Side-chain changes in a minibinder for a UPF0033 domain-containing protein

The starting design is a helical minibinder of 79 residues, modelled against a UPF0033 domain-containing protein from Eubacteriales. All structures here are computed, and the effect of each change is inferred from those predictions rather than measured.

Target sequence: MEVKDLDCLYEPCPIPLVRASQELKKMKTGDIVVLHSDQSCIGVMAEEWAKQNNYEIKVIEVDNGEWEVYIQK

Starting design: SLRAEALRELGKPLETYLAGLEKTSSAREKRRLIAEFVRLARPKVIEYSGIPEYRAALEAPNADQRILNVVGMFEIANN

The two are predicted to dock like this:
Amino acid sequence: MEVKDLDCLYEPCPIPLVRASQELKKMKTGDIVVLHSDQSCIGVMAEEWAKQNNYEIKVIEVDNGEWEVYIQK
Amino acid sequence: SLRAEALRELGKPLETYLAGLEKTSSAREKRRLIAEFVRLARPKVIEYSGIPEYRAALEAPNADQRILNVVGMFEIANN
């Protein structure tokens, strides 16, 4: 199981998801991408995207205005 | 298809942009990278969206976010 962290601070939606999508194409079933974002739109957008792709997802607010999004292939 | 053609013509600039994001944590550098990518992508997105209403919306001041949204839809809509 591989875990890839992406530093997506200061990146507007949807760019963190574009980055995550590119990483997941290179990864195996069960591997995890973790997005670190400061954009409030990221959680809702990521949940819809993960549903469309049948990825498991968790969205965690880790500080006021910062989120970690865990996406498993 | 128009999506496939857009992806081919945006492929190298997008690759360069995403690789640049991976090499920095600087807000200033990320803004520079986004501005450069949008500059390269704007004419291609306009060409493939084609409709005058879309072109006018994409050319509005501060329309960079709309360009990014269209590129994002091309990259993640079928995943």

From the binder's first helix, Tyr17 rests on target Ile15, Leu18 on target Val18, and Leu21 on target Glu11 and Arg19, while Glu22 lies near target Glu23. From its second helix, Ala27 meets target Tyr10 and Ile34 meets target Pro12. Between them, Lys30 forms salt bridges with target Asp7 and Glu11 and hydrogen bonds to the target backbone at Asp7 and Leu9.

Along the binder's fourth helix, Gln65 hydrogen-bonds to the backbone of target Cys13, Leu68 covers target Pro12 and Ile15, Glu75 reaches target Val18 and Gln22, and Ile76 sits against target Leu17, Val18 and Trp49. The binder's terminal Asn79 hydrogen-bonds to target Ser21.

Each variant is made from, and compared with, the best design so far, called the template.

Q: How does changing binder Glu22 to Lys affect recognition of the target?

A: Predicted recognition looks essentially the same. Glutamate at this first-helix position sits near another negative charge, target Glu23. Lysine turns that pairing into a salt bridge but comes close to the positive target Lys26, so the gain and the new repulsion may cancel. The starting design remains the template.

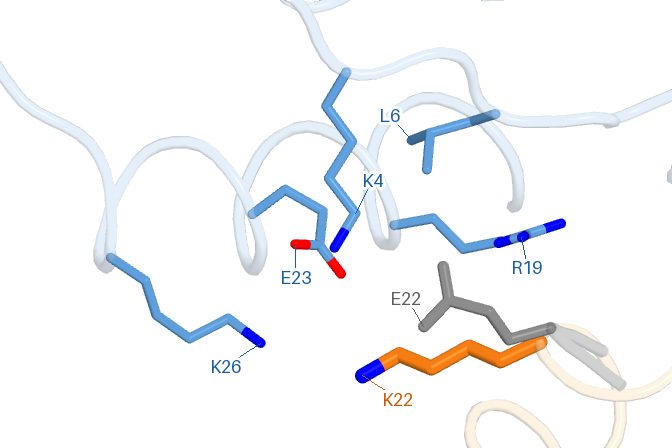
Binder Glu22 to Lys, with the old side chain in gray, the new one in orange, and target residues including Arg19, Glu23 and Lys26 in blue. In every panel, a dashed line is a polar contact in that particular model; the description keeps to bonds found in a majority of the models.

Q: What does changing binder Glu22 to Trp do to complex formation?

A: Complex formation is predicted to be strongly disfavoured. The negative charge beside target Glu23 is gone, but the binder can no longer be placed reliably on the target, so there are no new contacts to read. Since lysine is tolerated here, the bulk of the rigid indole ring is a likelier cause than the loss of the acid. Glu22 stays.

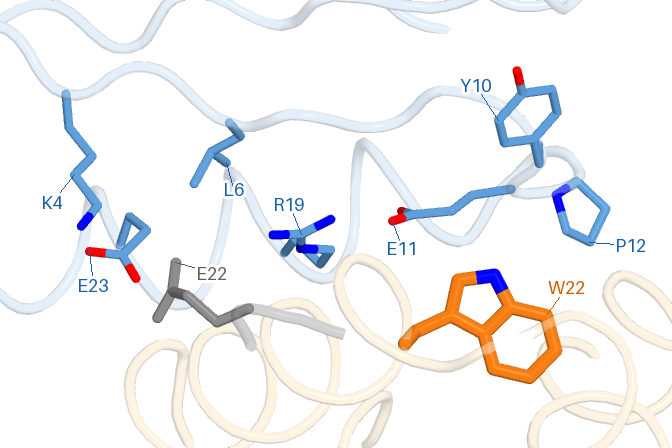
Binder Glu22 to Trp, laid onto the template's pose, near target residues including Glu11, Arg19 and Glu23.

Q: Would the variant with binder Ile34 to Ala be a stronger or a weaker candidate for binding?

A: Much stronger, the prediction suggests. Isoleucine on the second helix leans against target Pro12, whereas alanine makes no lasting contact, and elsewhere binder Glu75 loses its contact with target Val18. These losses do not explain the gain. One possibility is that the branched side chain crowds the target loop around Pro12, and a methyl group lets the binder settle more comfortably. This variant becomes the template.

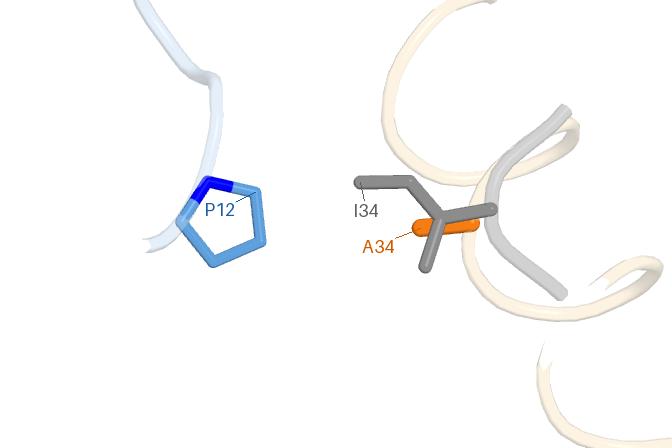
Binder Ile34 to Ala, beside target Pro12.

Q: True or false: changing binder Ala35 to Ser would boost affinity for the target?

A: False; predicted affinity stays level. Neither residue at this second-helix position keeps in contact with the target, so the added hydroxyl has no evident partner there. A hydrogen bond appears between binder Asn79 and target Lys25, with no clear benefit. The template keeps Ala35.

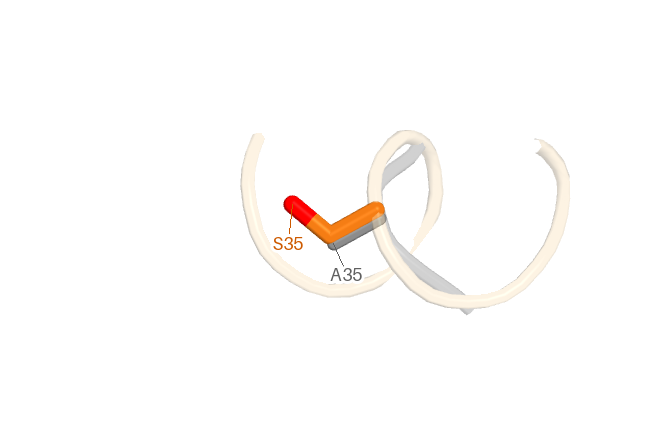
Binder Ala35 to Ser, with no target residue close enough to be drawn.

Q: Should I expect binder Ile76 to Met to leave binding intact, or alter it?

A: Expect it to alter binding, for the worse. From the fourth helix, methionine reaches the same hydrophobic patch as isoleucine, target Leu17, Val18 and Trp49, and binder Glu75 regains its contact with target Val18. The contacts alone therefore do not account for the decline. Compact, branched isoleucine may fit the patch more snugly than a flexible chain that must give up freedom to bind. Ile76 is retained.

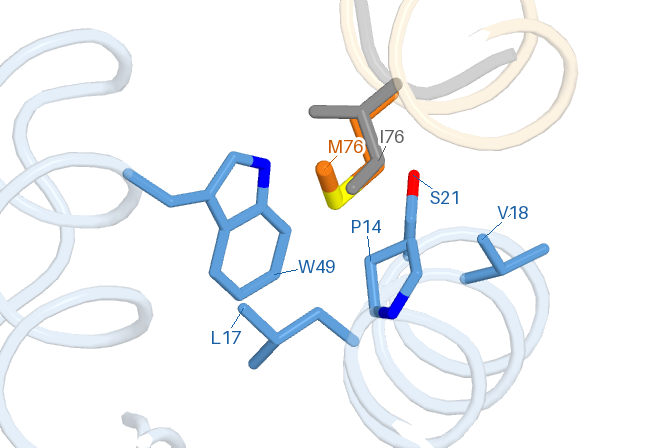
Binder Ile76 to Met, among target Pro14, Leu17, Val18, Ser21 and Trp49.

Q: Does changing binder Gln65 to Ile hurt or help binding?

A: It hurts predicted binding badly. The glutamine amide, on the fourth helix, hydrogen-bonds to the backbone of target Cys13, and with isoleucine no trustworthy arrangement of the complex emerges. A hydrocarbon side chain cannot make that bond and may leave a polar backbone group covered without a partner. The template keeps Gln65.

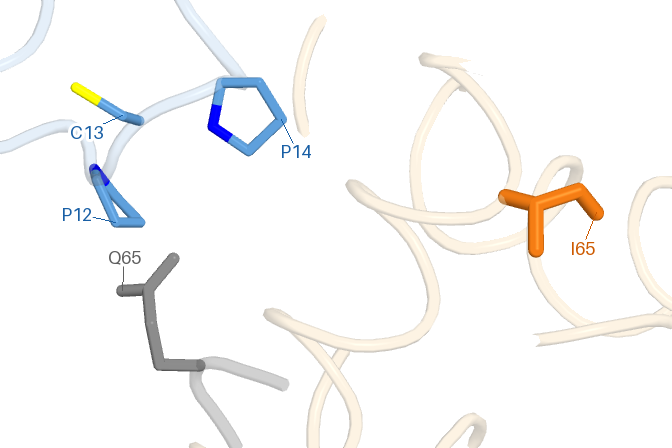
Binder Gln65 to Ile, laid onto the template's pose, beside target Pro12, Cys13 and Pro14.

Q: Could you help me understand the effect of binder Ser25 to Asp on recognition of the target?

A: Recognition looks about the same in the model. Serine sits in a binder loop and only grazes target Asp7 and Tyr10, as does aspartate. Binder Lys30 loses its salt bridge with target Asp7 at no apparent cost, which suggests that this particular pairing is dispensable. The change is not carried forward.

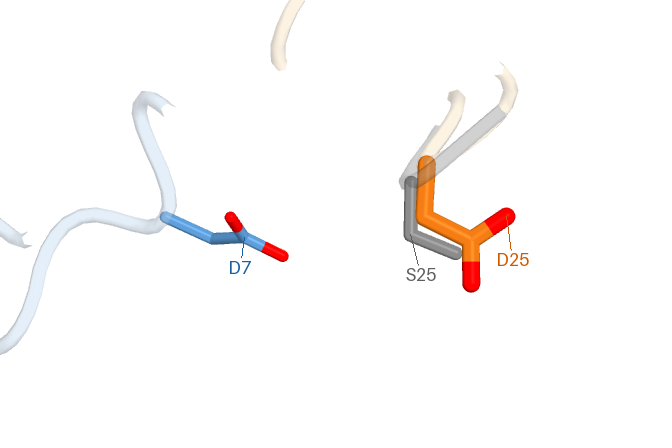
Binder Ser25 to Asp, near target Asp7.

Q: What is the outlook for complex formation on changing binder Tyr17 to Arg?

A: Complex formation is predicted to be far less favourable. The tyrosine ring on the first helix lies against target Ile15, while arginine finds no stable hold on the target. A broad aromatic face probably suits this nonpolar spot better than a flexible chain with a charged tip. Binder Ala34 comes into contact with target Pro12, but that does not make up the loss, and Tyr17 stays.

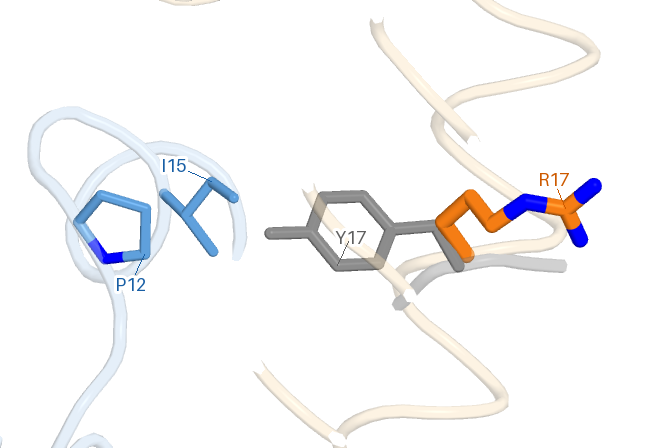
Binder Tyr17 to Arg, with target Pro12 and Ile15.

Q: Does binder Ala27 to Met make a stronger or a weaker candidate?

A: Neither; the two are predicted to be about equivalent. Alanine on the second helix already touches target Tyr10, and methionine meets the same residue without finding another partner. There seems to be room for a longer side chain but little reward for it. The template keeps Ala27.

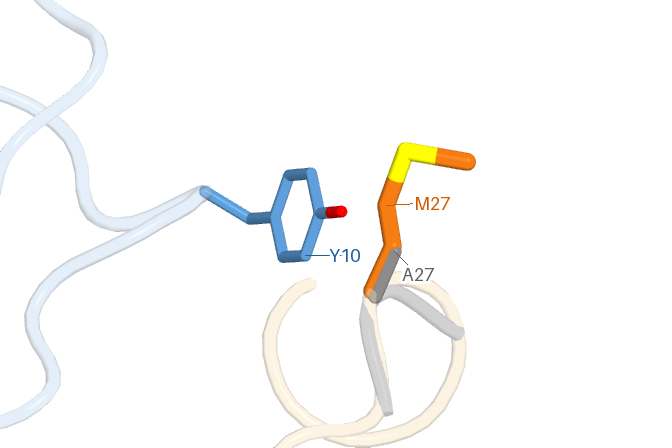
Binder Ala27 to Met, beside target Tyr10.

Q: True or false: changing binder Leu68 to Phe would raise affinity?

A: False; computed affinity goes down. Leucine on the fourth helix nestles against target Pro12 and Ile15. Phenylalanine keeps those contacts and adds target Pro14, but farther along the helix binder Glu75 trades its hydrogen bond to target Gln22 for contact with target Val18. The larger ring may nudge the helix into a poorer position. Leu68 is retained.

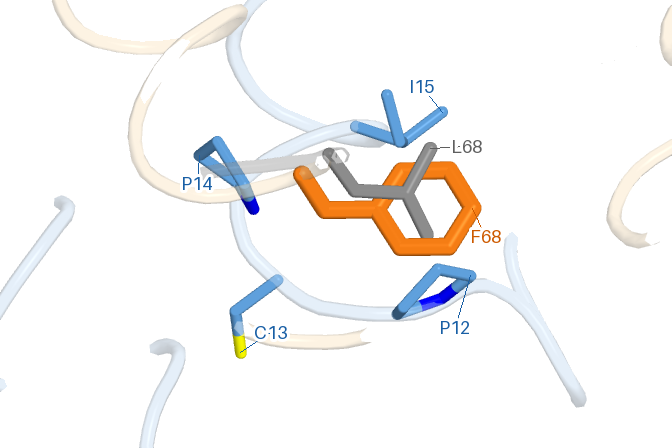
Binder Leu68 to Phe, with target Pro12, Cys13, Pro14 and Ile15.

Q: Will binder Glu75 to Asp leave binding as it is, or shift it?

A: It is predicted to shift binding for the worse. In the template, this fourth-helix glutamate hydrogen-bonds to target Gln22. Aspartate carries the same charge on a chain one carbon shorter, loses that bond and only brushes target Val18. Reach therefore seems to matter here, and the template is unchanged.

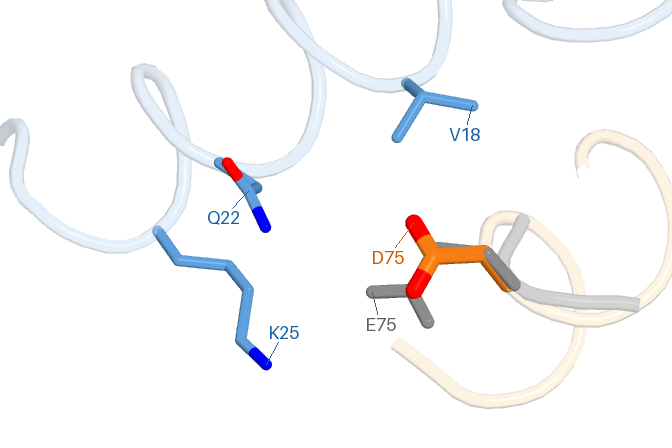
Binder Glu75 to Asp, with target Val18, Gln22 and Lys25.

Q: Would changing binder Ile76 to Trp help binding or hurt it?

A: It is predicted to hurt, by a wide margin. Isoleucine fits against target Leu17, Val18 and Trp49, whereas the tryptophan variant has no dependable modelled position on the target. Both side chains are hydrophobic, so the likely trouble is an indole too large for the space. Ile76 stays.

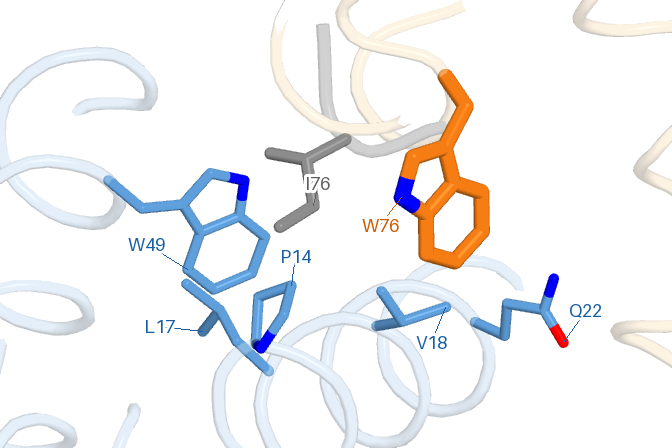
Binder Ile76 to Trp, laid onto the template's pose, near target residues including Leu17, Val18 and Trp49.

Q: What happens to recognition of the target on changing binder Leu18 to Trp?

A: Predicted recognition suffers greatly. In the current template this first-helix leucine lies against target Arg19. With tryptophan, the binder's placement becomes too uncertain to assign contacts. The position faces a target helix, and a bulky ring may keep the two surfaces from closing together. The template keeps Leu18.

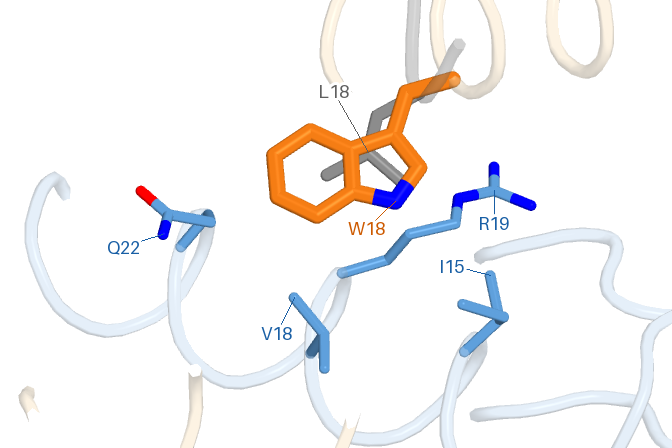
Binder Leu18 to Trp, with target Ile15, Val18, Arg19 and Gln22.

Q: What do you predict for complex formation after changing binder Glu22 to Asp?

A: It is predicted to be essentially unaffected. Like glutamate, aspartate sits close to the negative target Glu23, and it adds a salt bridge with target Arg19. As with lysine at this position, a new ion pair brings no clear advantage, perhaps because water competes for these charges. Glu22 remains in the template.

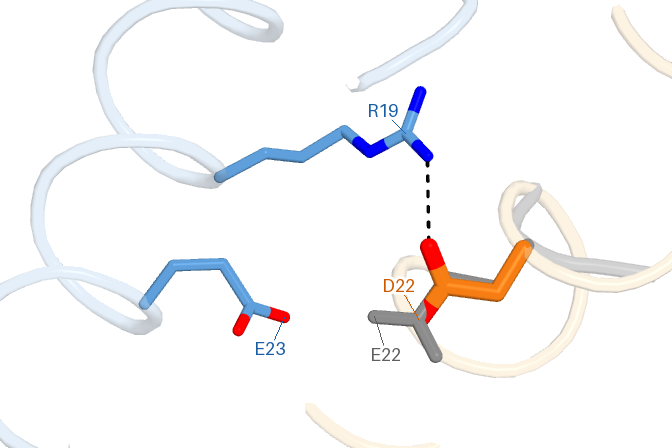
Binder Glu22 to Asp, near target Arg19 and Glu23.

Q: Is the variant with binder Glu75 to Tyr a stronger or a weaker candidate for binding?

A: Stronger, according to the prediction. Glutamate's hydrogen bond to target Gln22 gives way to a tyrosine lying across target Val18 and Gln22. Binder Leu18 also gains contact with target Val18, and binder Ile76 with target Ser21. Together with the aspartate result, this suggests that the position needs enough length to reach the target helix, and that covering its surface is worth more than the hydrogen bond. This variant, carrying Ala34 and Tyr75, becomes the template.

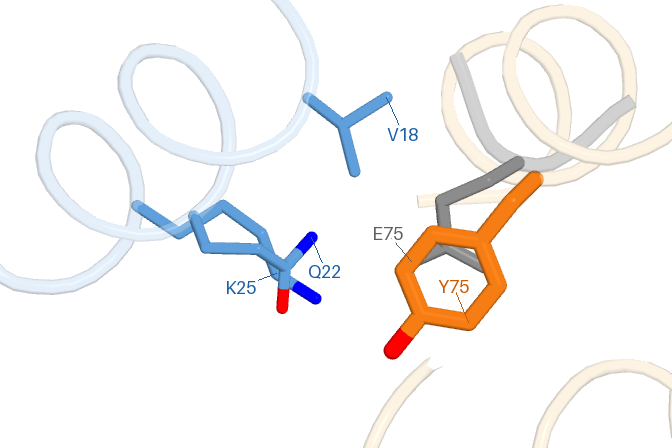
Binder Glu75 to Tyr, with target Val18, Gln22 and Lys25.

Q: True or false: changing binder Ile76 to Thr would increase affinity?

A: False; predicted affinity falls sharply. Threonine still touches target Leu17, Val18 and Trp49, and its backbone hydrogen-bonds to that tryptophan, but isoleucine's contact with target Ser21 is gone. Binder Leu18 also parts from target Val18, binder Met73 from target Pro14, and binder Tyr75 from target Gln22, although binder Leu14 picks up target Val18. Threonine is branched like isoleucine but smaller and polar, so it probably fills the hydrophobic patch poorly and unsettles the surrounding fit. Ile76 is kept.

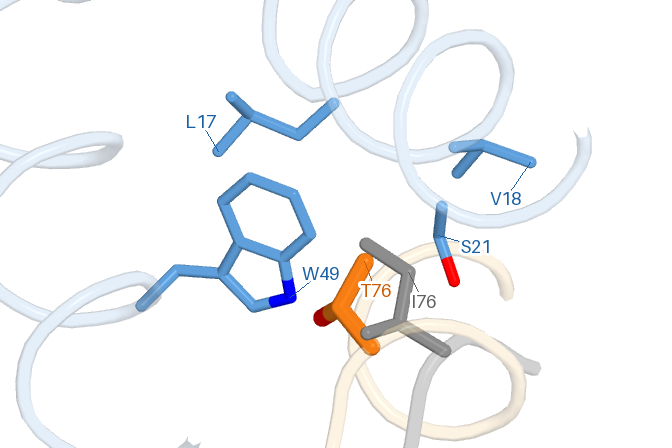
Binder Ile76 to Thr, among target Leu17, Val18, Ser21 and Trp49.

The best design overall combines Ile34 to Ala with Glu75 to Tyr. It is predicted to bind far better than the starting design, and its interface is modelled with confidence.

Final design: SLRAEALRELGKPLETYLAGLEKTSSAREKRRLAAEFVRLARPKVIEYSGIPEYRAALEAPNADQRILNVVGMFYIANN

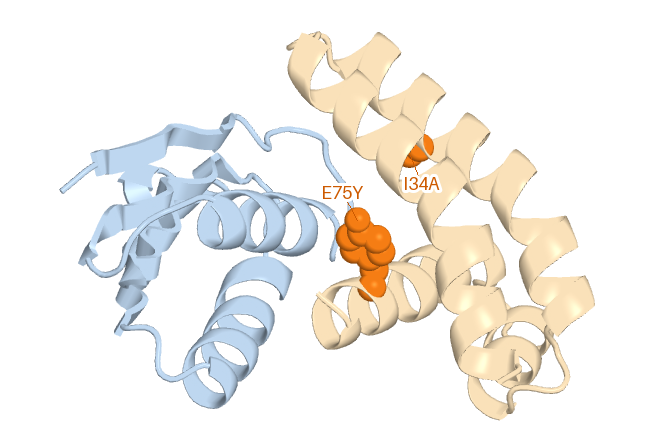
The whole final complex, with the target in pale blue, the binder in pale orange, and the changed binder side chains, Ala34 and Tyr75, as orange spheres.

Against this target, the predictions favour well-sized hydrophobic side chains over the surface formed by its Pro12, Pro14, Ile15, Leu17, Val18 and Trp49. On the binder, that means an aromatic ring at position 17, leucine at 18 and 68, isoleucine at 76, and tyrosine at 75 to span target Val18 and Gln22. They also favour a small residue at binder position 34, opposite target Pro12, and glutamine at 65 to bond with the backbone of target Cys13. Binder Lys30 engages the target from Asp7 to Glu11, though no variant tests its replacement.

The substitutions tried at binder positions 25, 27 and 35 make little predicted difference, nor does the choice among the charged residues tried at 22. The predictions argue against tryptophan at binder positions 18, 22 and 76, phenylalanine at 68, arginine at 17, isoleucine at 34 or 65, a shorter acid at 75, and a more flexible or more polar substitute for Ile76.